# Designing a minibinder for a TfoX-like protein

The target is a TfoX-like protein from Roseobacteraceae.

Target sequence: MALGDSDIAFALELFEPLGDLTTRRMFGGMAIYHQGVIFALLRSDATLLLKAEGDFRARLEADGWDRWTHTRKNGTETSMPYYIIPSEVLDDPESASDLARASLDSR

Starting binder sequence: SEFREEMKRKIKIYFKIYDKIERRIKDELGDEYEEDLMGLSATLIDVEDAYKRGASEEELIRVFRDYKNALIEFLEHVKREKGLDLLYLVQ

Predicted complex (target, then binder):
Amino acid sequence: MALGDSDIAFALELFEPLGDLTTRRMFGGMAIYHQGVIFALLRSDATLLLKAEGDFRARLEADGWDRWTHTRKNGTETSMPYYIIPSEVLDDPESASDLARASLDSR
Amino acid sequence: SEFREEMKRKIKIYFKIYDKIERRIKDELGDEYEEDLMGLSATLIDVEDAYKRGASEEELIRVFRDYKNALIEFLEHVKREKGLDLLYLVQ
């Protein structure tokens, strides 16, 4: 499924309060940056992911966020430092932007 | 430093390599490997991010090597399953 203009617009609108957003097209998806620092990924199926490291990662895991994991063709499972943004956060731009700031600050 | 300049150059080259691989796979095989390519690109972006934030030489060597190994394993799989040999682009 290809990533549509409305999916991209939704993600950028969600994080608009941060300002200074840029993007990088990926195969089937998009990386989202604030002032040149990556903090989010938009997958081809429109799943929006937040980058998390250190204590922020532990916070998200304690809050029950699912970590992005995929199985490579050789059977190896790879876990990425990106977490699926829950629907209740997607419905609350202020919360989404606060968490994006926390992601940026955890760097 | 000479290490950081070399690492910066390697990262730029590997983005160009990734872009070429992505295009070849999409053109010849369609979207079958979309998730694999998404994971590889995210990993390469994370290597660049570590470089920009000033990660240690030890960390940069490790994360770059992990990316290169993942890329090679993926390309070996594509060659085995589809007959498309892109390994020469990495060497």
């Amino acid at each position: 499924m290809a990533l549509g203009d409305s999916d991209i617009a939704f993600a950028l609108e969600l994080f608009e309060p941060l300002g200074d957003l840029t993007t990088r097209r990926m195969f089937g998806g998009m990386a989202i940056y604030h002032q040149g620092v990556i903090f989010a990924l938009l997958r081809s199926d429109a799943t929006l992911l937040l980058k998390a490291e250190g204590d922020f990662r532990a916070r998200l895991e304690a809050d029950g966020w699912d970590r992005w994991t995929h199985t490579r063709k050789n059977g190896t499972e790879t876990s990425m430092p990106y977490y699926i943004i829950p629907s209740e956060v997607l419905d609350d731009p202020e919360s989404a932007s606060d968490l994006a700031r926390a992601s940026l600050d955890s760097r | 430093s000479e290490f950081r300049e070399e690492m910066k150059r390697k990262i730029k080259i590997y983005f160009k390599i990734y872009d070429k691989i992505e295009r070849r796979i999409k053109d010849e095989l369609g979207d079958e490997y979309e998730e694999d390519l998404m994971g590889l690109s995210a990993t390469l972006i994370d290597v660049e991010d570590a470089y920009k934030r000033g990660a240690s030489e030890e960390e940069l060597i490790r994360v770059f090597r992990d990316y290169k190994n993942a890329l090679i394993e993926f390309l070996e799989h594509v060659k085995r399953e589809k007959g498309l040999d892109l390994l020469y682009l990495v060497q």

All structures and binding outcomes here are computed predictions, not measurements.

## 1. A50->K

Would the binder's A50->K variant be expected to bind less well than the starting design?

Prediction: No, it would bind better, and K50 is kept.

Neither side chain at this helix 2 position makes a lasting target contact, so the benefit may be indirect. Elsewhere, binder D36 and R53 gain salt bridges to target K73 and E53 respectively, while binder E73 loses its bridge to target R72.

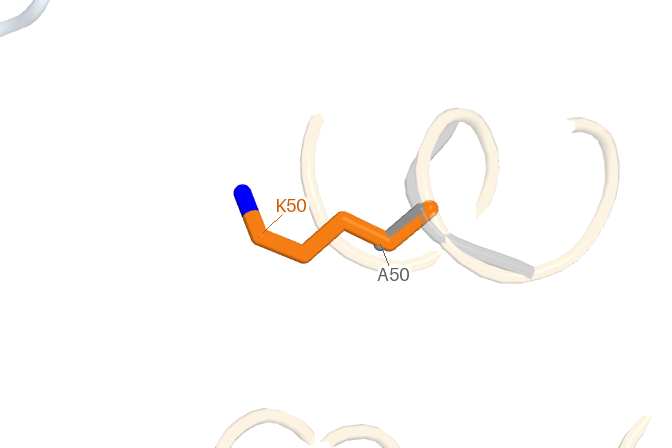
A50->K, with the old side chain gray and the new one orange; target residues, blue in close-ups, are too distant to appear here. The close-ups each come from a single predicted structure, whose polar contacts are dashed; the discussion ignores those that don't recur across predictions.

## 2. E34->M and M38->F

Is the variant with E34->M and M38->F a weaker or stronger predicted partner for the target?

Prediction: Much stronger, it appears. Both replacements join the best design so far.

On helix 2, M34 gives up glutamate's hydrogen bond to target S44, stays against F27 and G28, and reaches M1. Binder F38 retains methionine's contacts with target M26, R43 and W68 and adds G28, G29 and L41. Nonpolar side chains probably suit this largely hydrophobic patch, with the flat ring fitting closely against the glycines. Neither replacement can be credited alone.

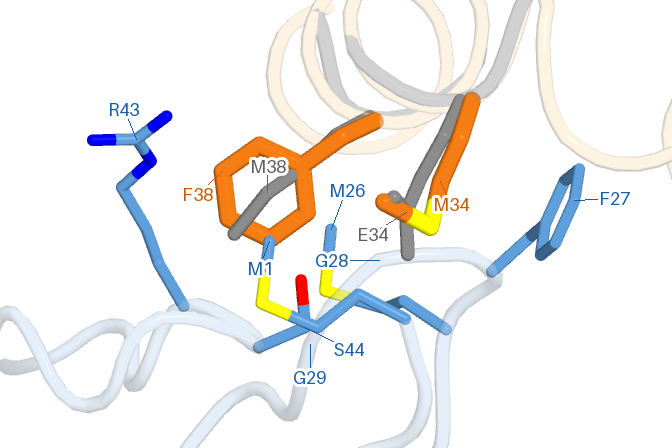
E34->M and M38->F beside target M1, M26, F27, G28, G29, R43 and S44.

## 3. D36->Q and A42->M

What is the expected binding outcome of D36->Q with A42->M?

Prediction: Probably diminished binding, so neither is kept.

On helix 2, D36 hydrogen-bonds to target H70 and the K73 backbone and rests against R72, whereas Q36 only leans on target K73. Binder M42 reaches further than alanine, meeting target L41, W68, M80 and Y82. The lost hydrogen bonds may outweigh this added packing, although the two effects are not separated.

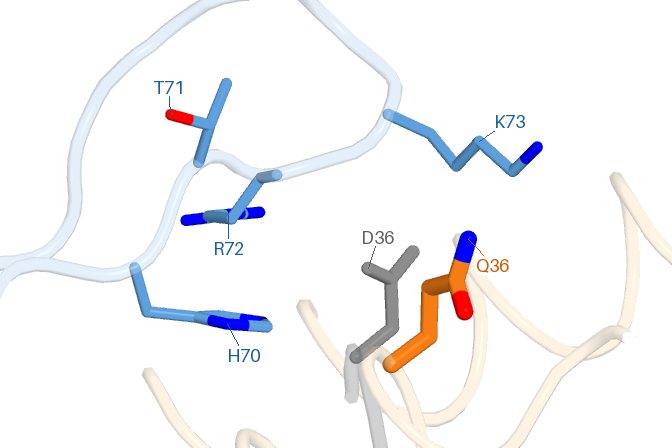
D36->Q beside target H70, T71, R72 and K73.

## 4. E32->K and A70->L

Does E32->K with A70->L improve predicted binding to the target?

Prediction: No, the pair is roughly neutral and is not carried forward.

Before and after, binder position 32 on helix 2 only grazes target K73, and position 70 on helix 3 only grazes target R72. Such marginal contact may explain why a reversed charge and extra bulk make little difference.

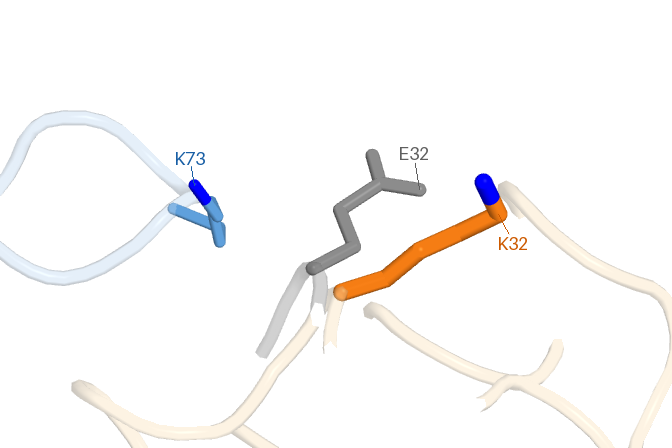
E32->K near target K73.

## 5. F15->Q and A42->L

Would F15->Q with A42->L be predicted to mature affinity?

Prediction: No, affinity stays about flat, and the best design so far stands.

On helix 1, Q15 hydrogen-bonds to target R24 where phenylalanine lay against it. On helix 2, L42 replaces alanine's glancing contacts with packing against target L41, M80 and Y82. Meanwhile, binder E22 loses its hydrogen bond to the target F27 backbone. Gains and losses may cancel.

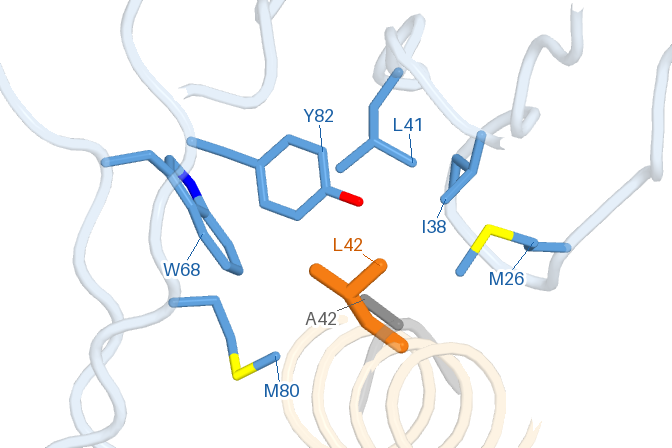
A42->L among target M26, I38, L41, W68, M80 and Y82.

## 6. E48->D and D49->Y

Would the variant with E48->D and D49->Y be expected to bind less well than the best design so far?

Prediction: Yes, less well, and both are dropped.

On helix 2, D49 forms salt bridges with target K51 and R107. Tyrosine lies against target I38 and K51 but has no charge to pair with them. Shortening binder E48 removes only a faint contact with target Y33, so the lost bridges seem the likelier cause.

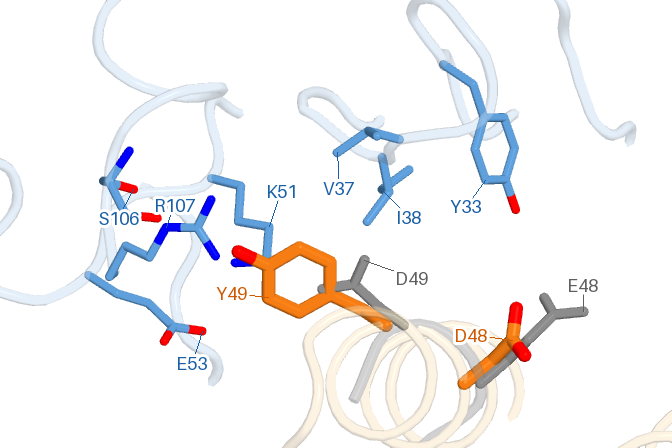
E48->D and D49->Y near target Y33, I38, K51, E53 and R107.

## 7. E48->M

Is the E48->M variant modelled as a weaker or stronger partner?

Prediction: Apparently neither, so E48 stays.

This helix 2 glutamate merely brushes target Y33, and methionine finds no stable partner. Binder T43 gains contact with target M80, without evident benefit. A negative charge at position 48 seems dispensable.

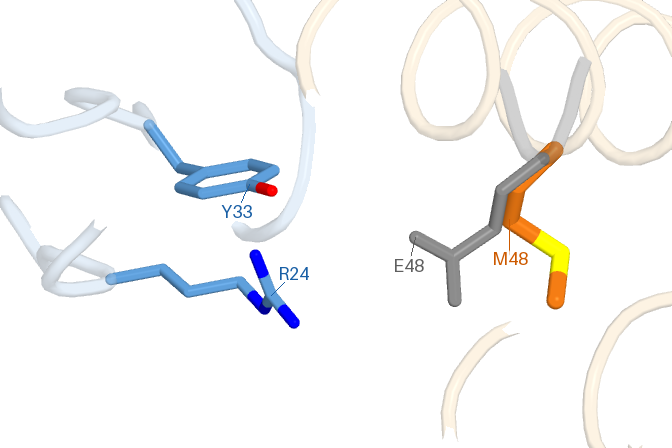
E48->M near target R24 and Y33.

## 8. F38->E and A70->P

What binding outcome is expected from F38->E with A70->P?

Prediction: Probably greatly diminished binding. Neither is retained.

Binder E38 makes a salt bridge to target R43 and hydrogen bonds to S44, but loses the ring's contacts with target M26, G28, G29 and L41. Polar bonds appear to be a poor substitute for that packing. Binder P70 comes closer to target R72, yet proline may also distort helix 3 and share the blame.

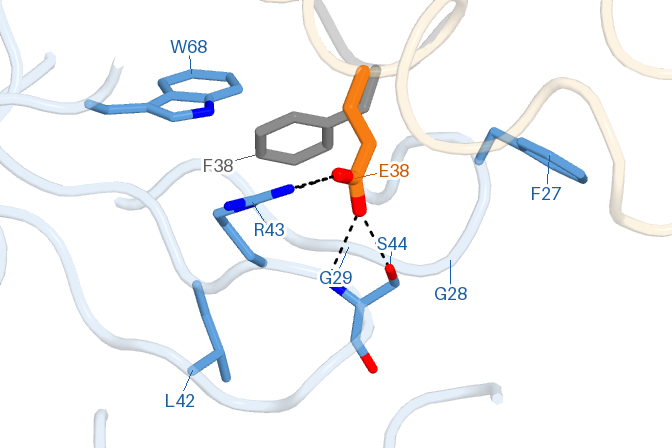
F38->E among target F27, G28, G29, R43, S44 and W68.

## 9. D36->Q and F38->R

Does D36->Q with F38->R improve computed binding?

Prediction: No, it makes binding far worse, and the variant is discarded.

The binder cannot be placed reliably on the target, so its new contacts are unknown. It gives up both the aspartate that bonds to target H70 and K73 and the ring that covers the hydrophobic patch. Arginine might also be repelled by target R43.

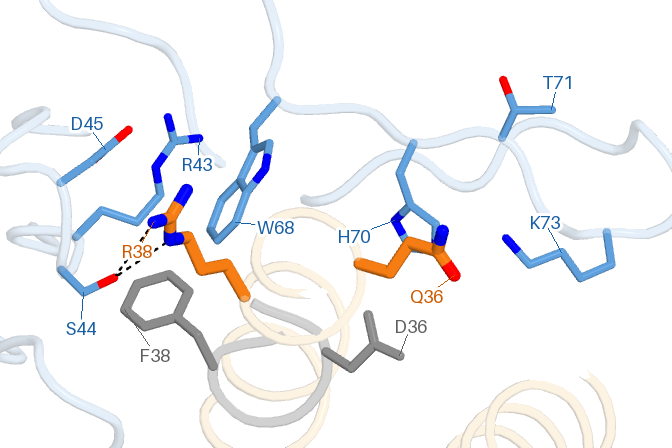
D36->Q and F38->R with target R43, S44, D45, W68, H70 and K73.

## 10. D36->P and R53->K

Would D36->P with R53->K count as affinity-maturing in the model?

Prediction: No, the pair erodes affinity and is set aside.

Binder P36 touches target K73 but lacks aspartate's hydrogen bonds, and it may strain helix 2. Further along that helix, K53 trades arginine's packing and hydrogen bond with target R107 for a salt bridge to target E53. As with glutamine, the loss of D36 is a plausible cause, though it is not isolated.

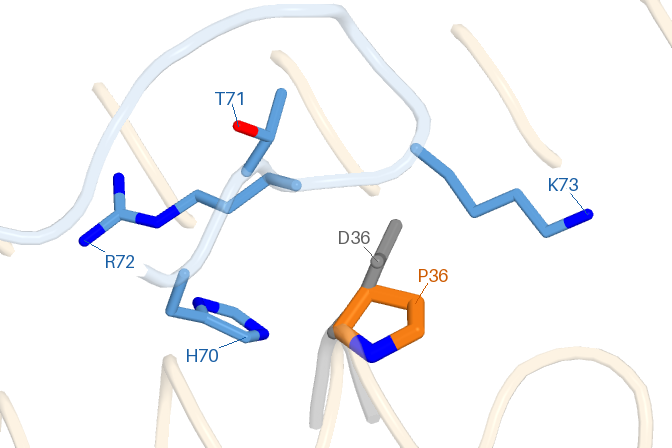
D36->P beside target H70, T71, R72 and K73.

## 11. L40->A and E48->N

Would the variant with L40->A and E48->N be predicted to bind less well than the best design so far?

Prediction: Yes, far less well. Neither is kept.

Both helix 2 positions have little direct contact: L40 skims target R72, A40 skims target H70, and N48 loses glutamate's light touch on target Y33. Yet the whole binder shifts, with its F15 moving from target R24 to M26 and F27, and its E22 leaving target F27. The local contacts do not explain this. Perhaps L40 supports the binder's own fold.

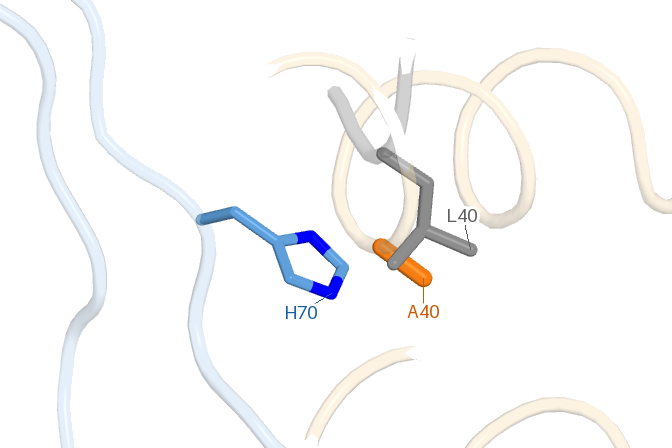
L40->A near target H70, with the old binder superimposed on the new pose.

## 12. R53->V

Is the R53->V variant expected to be a weaker or stronger partner?

Prediction: Apparently neither, and R53 remains.

Valine on helix 2 still touches target R107. It loses arginine's hydrogen bond to that residue's backbone but also removes a close approach of positive charges, which may compensate.

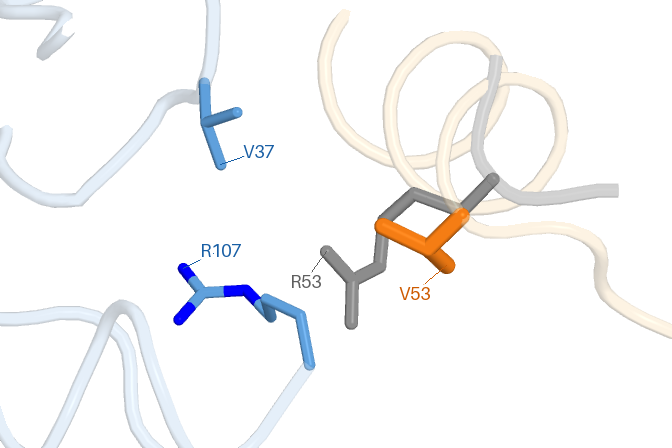
R53->V beside target V37 and R107.

## 13. M34->K and S41->Y

What is the expected effect on binding of M34->K with S41->Y?

Prediction: Probably a large loss, so both are dropped.

On helix 2, K34 stays against target F27 and G28 and hydrogen-bonds to the M1 backbone. Binder Y41 presses on target R24 and M26 and hydrogen-bonds to R24, where serine scarcely reached M26. However, binder D36 loses its hold on target H70 and R72. A charge in the nonpolar patch, a bulky tyrosine, or both may disturb how the helix sits.

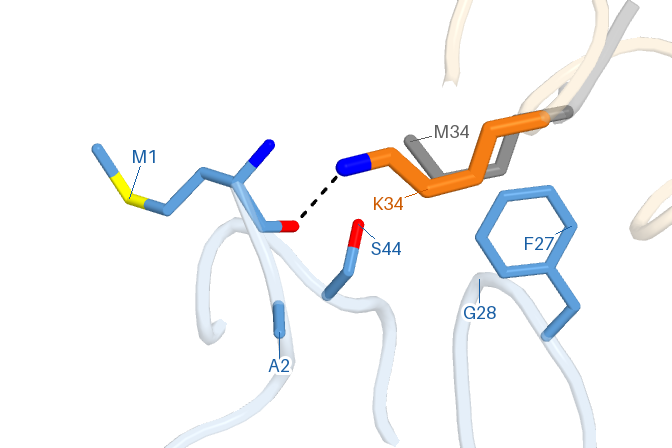
M34->K beside target M1, A2, F27, G28 and S44.

## 14. E22->S and G39->A

Does E22->S with G39->A improve modelled binding?

Prediction: Yes. Both enter the best design so far.

On helix 1, S22 keeps contact with target F27 but loses glutamate's hydrogen bond to its backbone. On helix 2, A39 settles against target W68 and H70, where glycine hardly met W68. Binder A42 also gains contact with target W68, and binder S41 with target M26. Alanine may fill a small gap and steady the helix, but its contribution cannot be separated from serine's.

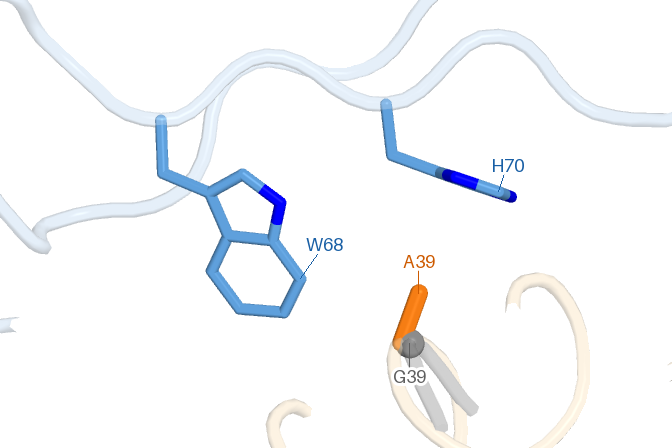
G39->A beside target W68 and H70.

## 15. D31->N

Would D31->N be considered a predicted affinity-maturing change?

Prediction: No, affinity stays essentially flat, and D31 is retained.

Both side chains on helix 2 rest against target F27. They are similar in shape, and the contact apparently does not need a charge.

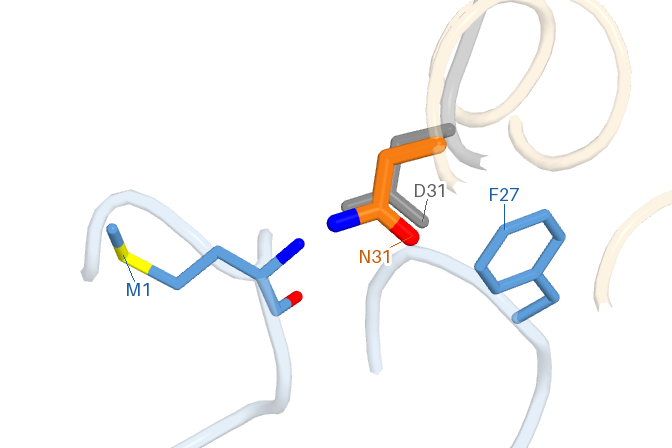
D31->N near target M1 and F27.

## 16. E73->Q

Would the E73->Q variant be expected to bind less well than the best design so far?

Prediction: No, about as well. It is not adopted.

In the best design so far, E73 on helix 3 makes only slight contact with target R72. Glutamine has no persistent contact, but there is probably little to lose.

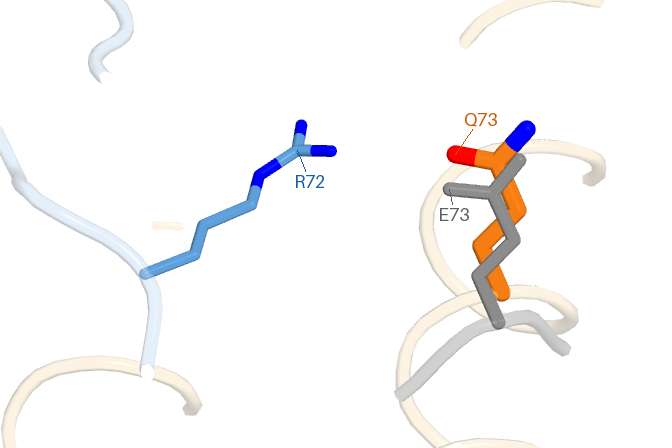
E73->Q near target R72.

## The best design overall

The best design carries E22->S, E34->M, M38->F, G39->A and A50->K. It is predicted to bind far better than the starting design, with a confidently modelled interface.

Final binder sequence: SEFREEMKRKIKIYFKIYDKISRRIKDELGDEYMEDLFALSATLIDVEDKYKRGASEEELIRVFRDYKNALIEFLEHVKREKGLDLLYLVQ

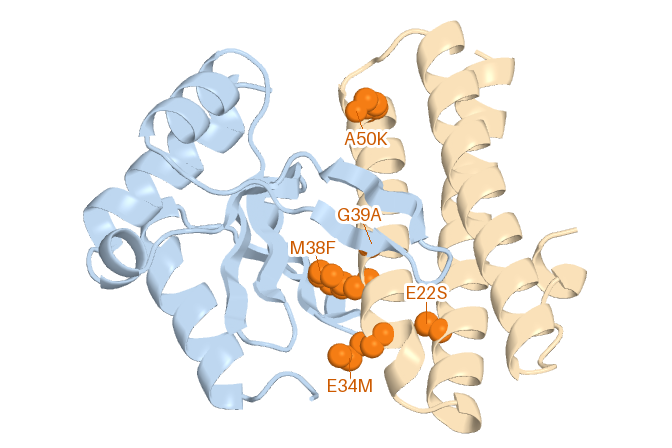
The final complex, with the target pale blue, the binder pale orange and side chains that differ from the start as orange spheres.

## What this target wants from a binder

The predictions favor an interface carried by helix 2, with a nonpolar centre: methionine at 34 against target F27 and G28, an aromatic ring at 38 among target M26, L41 and W68, and a small alanine at 39 against target W68 and H70. Helix 1 helps cover target F27, with serine sufficient at 22. On either side of the centre they favor aspartates, with binder D36 hydrogen-bonding to the target K73 backbone and binder D49 pairing with target K51 and R107. These preferences are inferred from paired replacements. Lysine at 50 is favored on its own, apparently indirectly.

The predictions disfavor variants that put a charge at binder position 38, remove D36 or D49, combine K34 with Y41, or combine A40 with N48, even when new contacts appear. The single replacements at binder positions 31, 48, 53 and 73 leave predicted binding about the same, suggesting room for variation there.